Substitutions in a minibinder against a DUF4307 domain-containing protein

A tryptophan on one of the target's strands is the landmark of this site, offering both a broad ring and backbone hydrogen bonding. The target is a DUF4307 domain-containing protein from Arthrobacter, and the binder is a 66-residue minibinder. All structures, and all calls on whether binding rises, falls or holds, are computed rather than measured.

Target sequence: MVATGVFSIFAGTPEVSSKDVGFSIDGPAVARVDYEVTKDPGATAQCAVQVLNQSYAIVGWTVVTIPPTNSQSVDGGTSSHSTTVRTESQGVSGGINACWILEES

Starting binder: DTLYNLQIYADGELRGQGAFFEDEDEPVVPFPDSDDLSVTVRVDADDLEVELELDRPGEARIRRVR

Predicted complex (target, then binder):
């Protein structure tokens, strides 16, 4: 009878999140990953962009810096990105492994 | 251009993973928040030894030993 769908989100709010939008496998050595990053507009984040093969092994990896966005944006803080990733061998999918906030200011 | 895969273990549990190309000097990978006393790194290459530098929370810098 008691629904536990109400949970406290005050302490668990992530400081940065990402959403995989799509990817393009452009050959055996290159892929493009499209994604969105949501964060506080004034924050700087880094995201690790990865490409995986059929066995879920990482064949491509690059870390990008997501700079502060214009303060004209509302508290949505979402920006769209497209990153080209070199791969050592044939990839089959691409996406974001992780994002994190840089605490320099 | 060879991409090395690495796994980061804390307390014997896989806690993070990443990769870096061999032509990168000091690459950075995500390292989840860990208060563990010991951290072990495995790299999928026999001729590569690396150390982690944990100067910033949330990331680890890869430093080649040789």
């Amino acid at each position: 009878m008691v629904a536990t769908g109400v949970f406290s989100i005050f302490a668990g709010t992530p400081e940065v999140s990402s959403k995989d939008v799509g990817f393009s496998i452009d050959g055996p050595a290159v892929a493009r990953v499209d994604y969105e990053v949501t964060k506080d507009p004034g924050a700087t984040a880094q995201c690790a962009v990865q490409v995986l093969n059929q066995s879920y092994a990482i064949v491509g990896w690059t870390v990008v810096t997501i700079p502060p966005t214009n303060s004209q944006s509302v508290d949505g803080g979402t920006s769209s990105h497209s990153t080209t990733v070199r791969t050592e061998s044939q990839g089959v999918s691409g996406g974001i492994n992780a994002c994190w906030i840089l605490e320099e200011s | 251009d060879t991409l090395y895969n690495l796994q980061i273990y804390a307390d014997g549990e896989l806690r993070g993973q990443g990769a870096f190309f061999e032509d990168e000097d000091e690459p950075v990978v995500p390292f989840p928040d860990s208060d563990d006393l010991s951290v072990t790194v495995r790299v999928d290459a026999d001729d590569l030894e690396v150390e982690l530098e944990l100067d910033r929370p949330g990331e680890a810098r890869i430093r080649r030993v040789r």

At the start, binder Ala19 rests against that tryptophan, target Trp61, and makes a backbone hydrogen bond to it. Binder Pro30 lies against target Trp61, Ala98 and Trp100. On the binder's first strand, Leu3 covers target Ile58, Val59, Gly60 and Glu88, while Asn5 bonds to the backbone of target Ile58. Binder Asp1 and Asp23 form salt bridges with target Arg86. This design is the initial running best.

The first variant is F21K, on the binder's second strand, where Phe21 lies against target Arg86 and Thr87. Logged F21K, with predicted affinity greatly worsened. No reliable bound arrangement emerges. Lysine removes the ring and brings positive charge toward an arginine, and either could be costly.

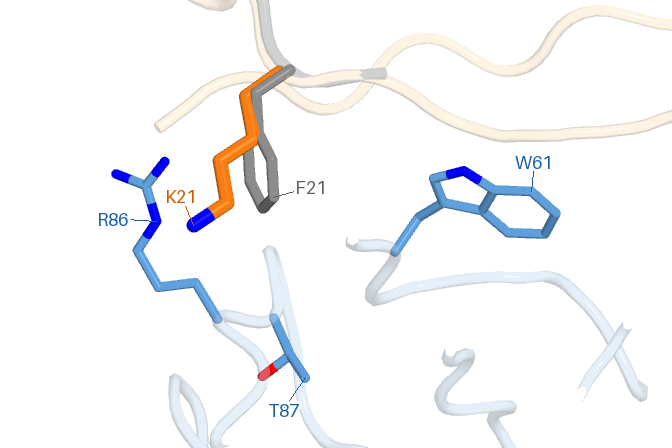
F21K on the earlier pose near target Trp61, Arg86 and Thr87, with the old side chain gray, the new one orange and target residues blue. Dashes in these pictures mark polar contacts in a single prediction; the text counts only contacts that most of the models share.

Next come Q17R, F31I and E59R. Binder Gln17, on the second strand, grazes target Ile58, Trp61 and Asn97. The binder's loop residue Phe31 has no lasting contact, and its sixth-strand Glu59 hydrogen-bonds to target Trp100. What this variant does to modelled binding is improve it, and all three substitutions carry forward. Binder Arg17 bonds to the backbone of target Tyr56, leans on Ile58 and makes a backbone hydrogen bond with Asn97. Binder Arg59 bonds to target Gln46 and lies along Trp100. Binder Ile31 stays clear, and Phe21 loses target Thr87. Arginine's long stem and polar tip plausibly suit both sites, though no substitution is isolated.

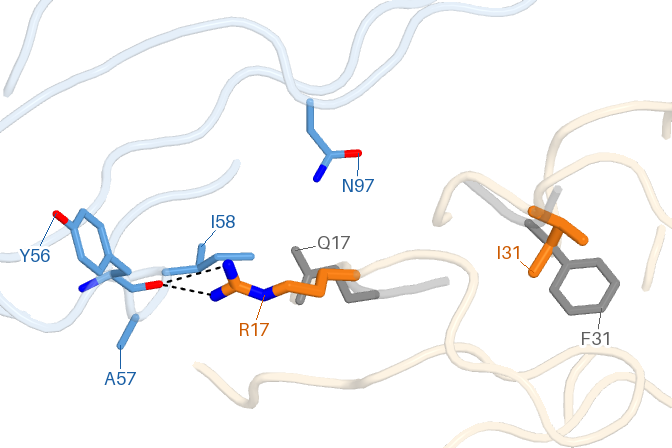
Q17R and F31I, with target Tyr56, Ala57, Ile58 and Asn97.

R15L, F20I and P27T change second- and third-strand binder residues that have no persistent target contact. This variant should bind more tightly than the running best, and it takes over. Binder Thr27 hydrogen-bonds to target Trp61, while binder Leu15 and Ile20 remain off the interface. Binder Phe21 gains target Thr87 and Glu88, and binder Asp1 picks up its salt bridge again. The backbone bonds from binder Arg17 to target Asn97 and binder Ala19 to target Trp61 lapse, as does binder Leu3's contact with target Gly60. The threonine hydroxyl may help, but so may a reseating of the strands.

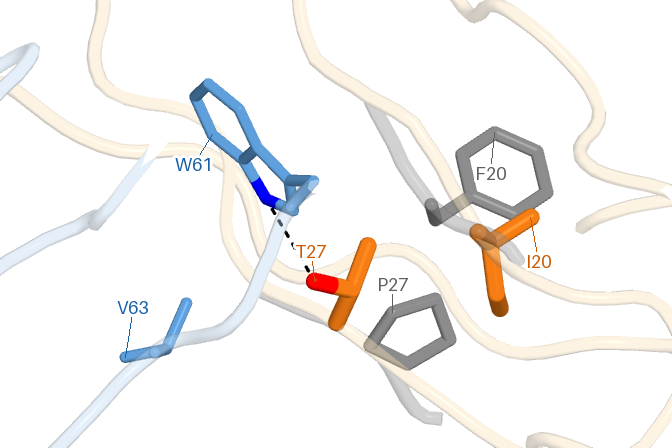
P27T and F20I, with target Trp61 and Val63.

A19L and P30W enlarge two binder residues that touch target Trp61, with the third-strand proline also meeting target Ala98 and Trp100. If tested, the pair is expected to come out far behind the running best. The complex no longer settles into a dependable pose, perhaps because one or both positions lack room.

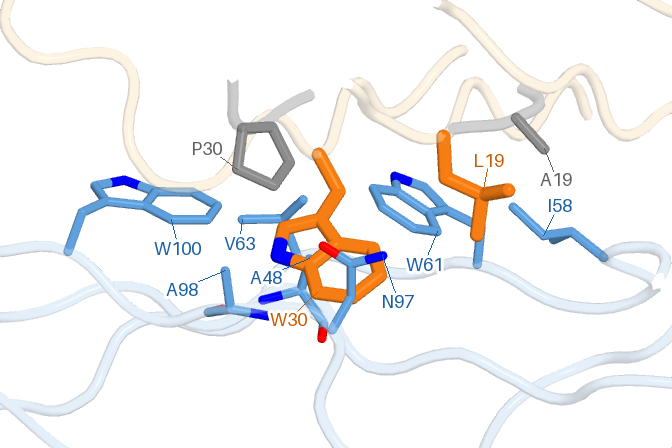
P30W and A19L on the earlier pose, near target Trp61, Ala98 and Trp100.

D1Y replaces the terminal aspartate paired with target Arg86, and R17T replaces the arginine engaging target Tyr56 and Ile58. Together they are predicted to disfavor binding. Binder Tyr1 only brushes target Arg86 and Glu88, binder Thr17 only brushes target Trp61, and binder Arg59 leaves target Trp100. Threonine is probably too short to do arginine's work, although the two effects are mixed.

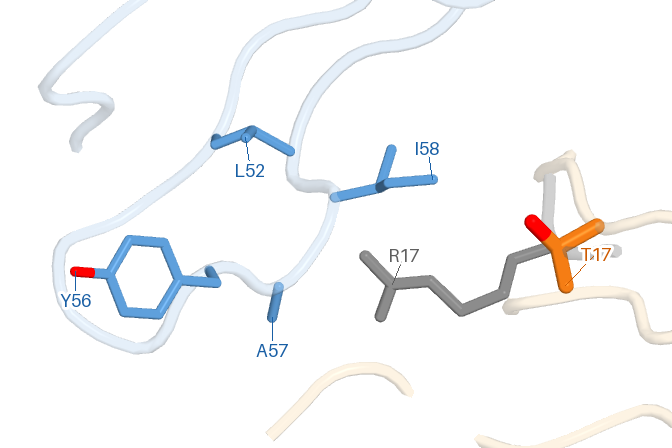
R17T, with target Leu52, Tyr56, Ala57 and Ile58.

T27V, I31F and R59E arrive together. Binder Thr27 bonds to target Trp61, binder Ile31 is off the interface, and binder Arg59 rests on target Trp100. Logged all three, with computed affinity much worsened. Valine hardly reaches target Trp61, and neither phenylalanine nor glutamate holds a contact. Binder Val28 loses a backbone bond to target Trp61, and binder Leu3 loses target Ile58. Removing the hydroxyl, the arginine or both may loosen the fit around the tryptophans.

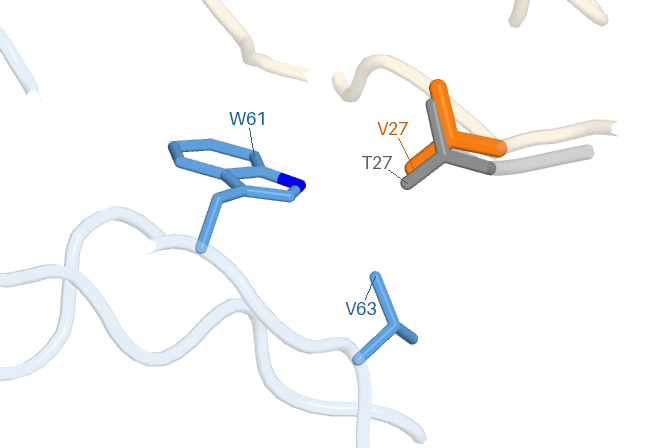
T27V, with target Trp61 and Val63.

G18M, E24D and R56K follow. The binder's second-strand Gly18 skims target Ile58 and Trp61. In the binder's loops, Glu24 skims target Arg86, and Arg56 has no regular partner. What the variant does to predicted binding is reduce it sharply, leaving no trustworthy pose. The loop changes conserve charge, so crowding by methionine is the likeliest, though unproven, cause.

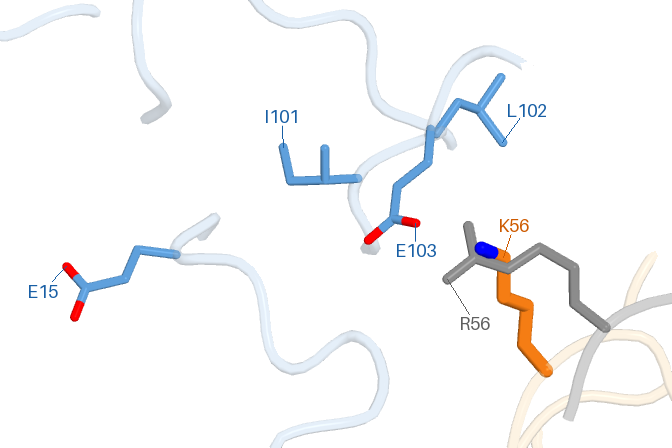
R56K, with target Glu15, Ile101, Leu102 and Glu103.

R17Y alone replaces the arginine that bonds to the backbone of target Tyr56 and leans on Ile58. The variant should bind less tightly than the running best. Tyrosine keeps the Ile58 packing but not the hydrogen bond, and binder Asn5 also loses its bond to the target backbone. Packing alone appears insufficient along this target loop.

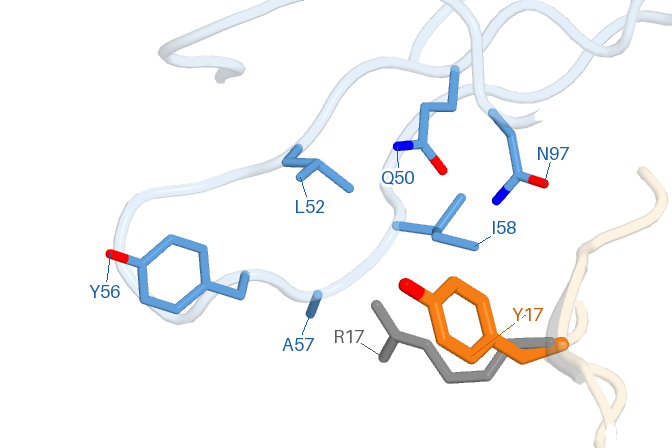
R17Y, with target Tyr56, Ile58 and Asn97 among the residues drawn.

F21E and R56A exchange the ring lying across target Arg86, Thr87 and Glu88 and an unengaged loop arginine. In a test, they should fall far behind the running best. The binder cannot be placed with confidence. Since lysine at binder position 21 also fares badly, the site seems to need the ring's surface more than either charge, although R56A may contribute.

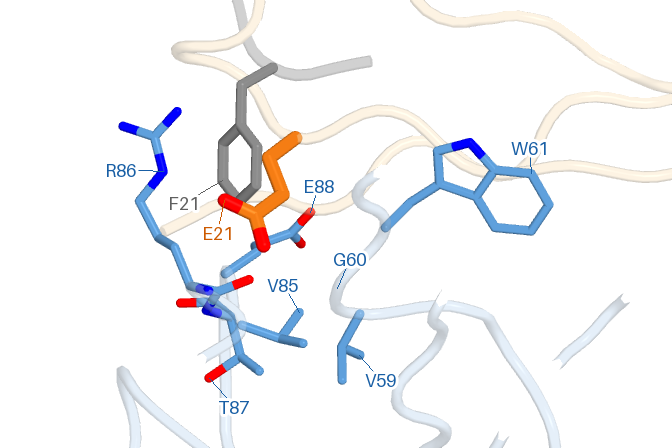
F21E on the earlier pose, near target Arg86, Thr87 and Glu88.

D33P changes a binder loop residue with no sustained target contact. This substitution favors binding in the prediction and is kept. Proline makes no contact either, but elsewhere binder Pro30 gains target Ala48, binder Arg56 reaches target Leu102, and binder Arg59 regains its bond to target Gln46. A stiffer loop may position these residues better.

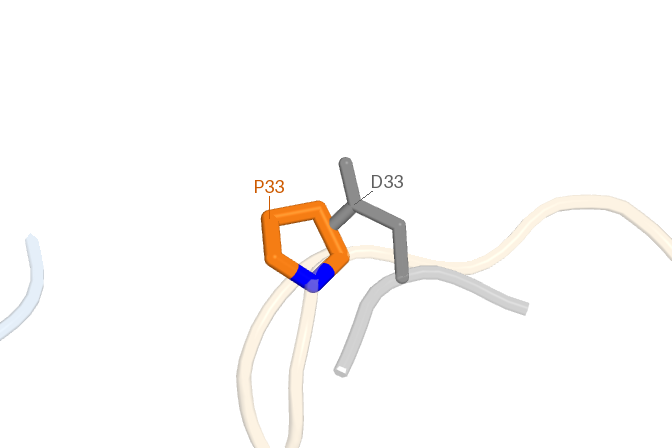
D33P, with no target residue near enough to draw.

R17L puts leucine in place of the arginine contacting target Tyr56 and Ile58. Logged R17L, with predicted affinity worsened. Leucine only grazes target Ile58, Trp61 and Asn97. The contacts that came with D33P disappear, though binder Arg59 finds the backbone of target Ile101. As with threonine and tyrosine, the likely deficit is arginine's long reach to the target backbone.

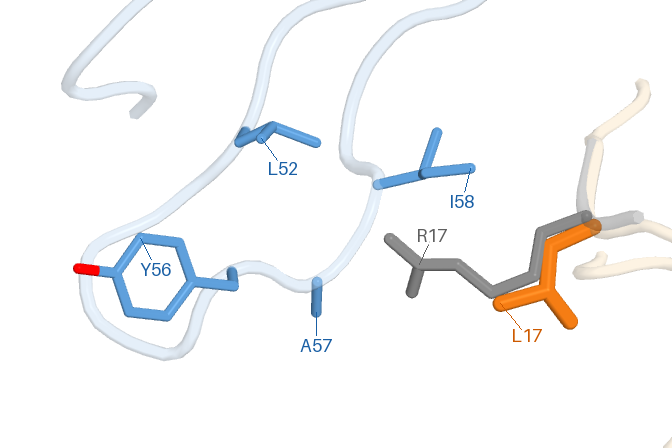
R17L, with target Leu52, Tyr56, Ala57 and Ile58.

D1P, V28I and D44V come next. Binder Asp1 pairs with target Arg86, and binder Val28, on the third strand, makes a backbone bond to target Trp61 and touches Trp100. The binder's loop residue Asp44 is unengaged. What this variant does to modelled binding is reduce it. Proline rests on target Arg86 without a salt bridge, isoleucine preserves the old contacts, and the new valine stays clear. Binder Arg56 gains a salt bridge with target Glu103, but the contacts that came with D33P again vanish. That shift may explain the decline, but it cannot be assigned to one substitution.

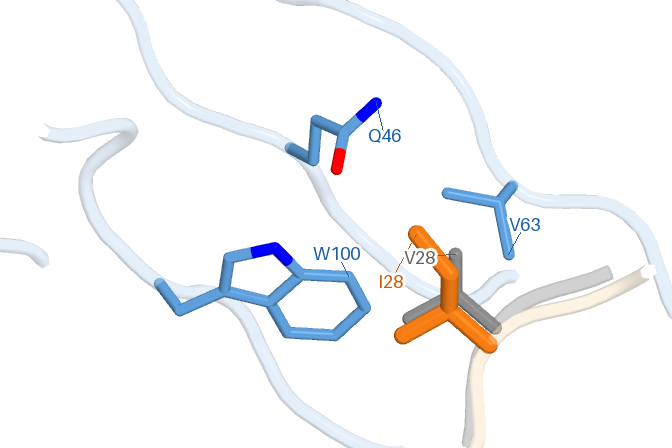
V28I, with target Gln46, Val63 and Trp100.

A19L, E24D and R59G alter the alanine against target Trp61, the glutamate skimming target Arg86, and the arginine on target Gln46 and Trp100. The variant should bind far less tightly than the running best, and it yields no credible pose. Both variants containing A19L end this way, suggesting crowding, though losing the arginine could also matter.

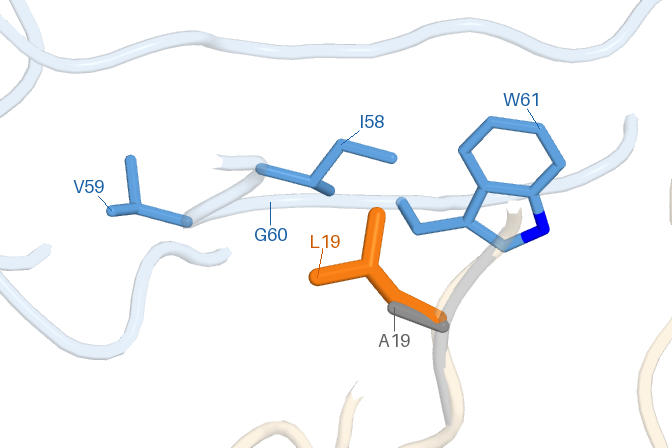
A19L on the earlier pose, with target Ile58, Val59, Gly60 and Trp61.

D46G and D55E replace binder loop aspartates that hold no target contact. If tested, the pair should come out behind the running best. Neither new residue engages the target, yet the contacts with target Ala48, Leu102 and Gln46 that came with D33P are lost. The local contacts do not explain why.

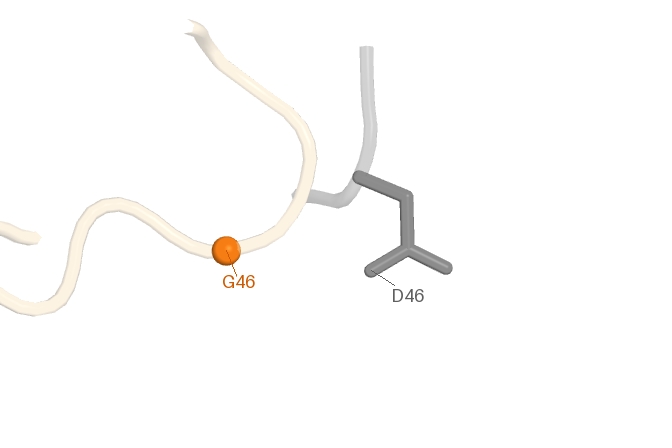
D46G, with the old binder laid onto the new pose and no target residue in drawing range.

D1P, N5M and E24L change the aspartate paired with target Arg86, the asparagine bonded to the backbone of target Ile58, and the glutamate grazing target Arg86. The combination strongly disfavors predicted binding, and no convincing complex forms. Methionine cannot reproduce asparagine's side-chain hydrogen bond, a plausible cause that this variant does not isolate.

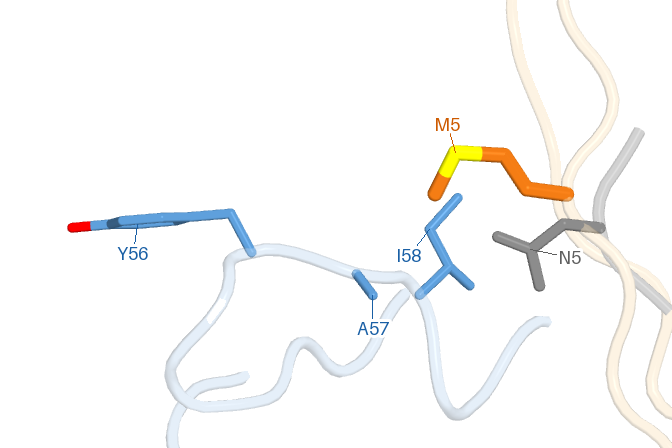
N5M on the earlier pose, with target Tyr56, Ala57 and Ile58.

E24Q and R56I remove two loop charges. Binder Glu24 lightly touches target Arg86, while binder Arg56 lies against target Leu102 and bonds to its backbone. Logged both, with predicted affinity improved, and both carry forward. Binder Gln24 has no stable contact, and binder Ile56 keeps the leucine contact without the hydrogen bond. A branched nonpolar side chain may suit that leucine better, but either substitution could be responsible.

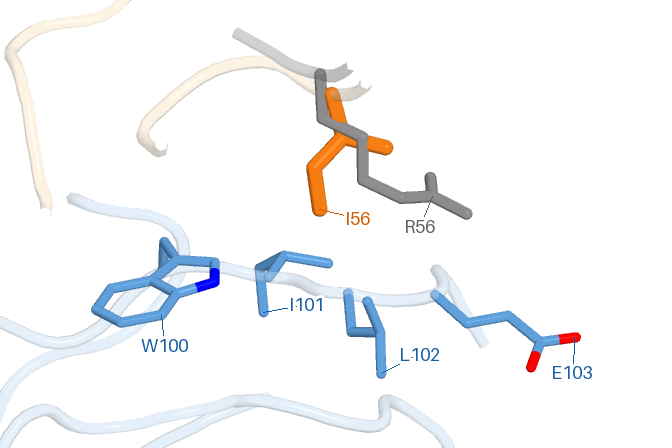
R56I, with target Trp100, Ile101, Leu102 and Glu103.

D1P now appears alone, replacing the aspartate paired with target Arg86. What it does to computed binding is essentially nothing, and the running best keeps Asp1. Proline only brushes target Arg86 and Glu88. The terminal salt bridge seems dispensable, perhaps because binder Asp23 also pairs with that arginine. This points to the accompanying substitutions in the earlier D1P variants, although the background differs.

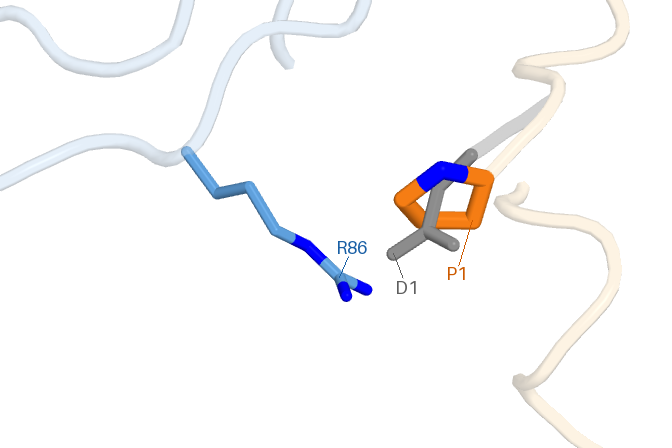
D1P, with target Arg86.

The best design overall carries R15L, Q17R, F20I, E24Q, P27T, F31I, D33P, R56I and E59R. It is predicted to bind far better than the start, with a confidently modelled interface.

Final binder: DTLYNLQIYADGELLGRGAIFEDQDETVVPIPPSDDLSVTVRVDADDLEVELELDIPGRARIRRVR

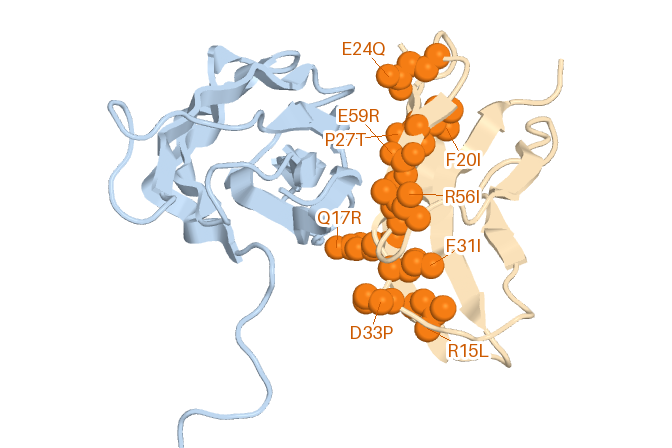
The whole final complex, with the target pale blue, the binder pale orange and side chains that differ from the start as orange spheres.

The predictions favor a close fit around target Trp61 and Trp100, built from compact binder residues at Ala19 and Pro30, a hydrogen-bonding Thr27 and the backbone of Val28. Along the target's Tyr56 to Ile58 loop, they favor binder Arg17 and Asn5 bonding to the backbone, with Leu3 supplying nonpolar contact. Around target Arg86, they favor binder Phe21's ring with the acidic Asp23 nearby, while position 1 tolerates proline. On the other flank, binder Arg59 spans target Gln46 and Trp100, binder Ile56 meets target Leu102, and binder Pro33 seems to help indirectly.

The clearest substitutions to avoid are F21K, R17Y and R17L, each tried alone. Combined variants also argue, less directly, against glutamate at binder position 21, bulk at 18, 19 or 30, and removal of the hydrogen-bonding side chains at 5, 27 and 59.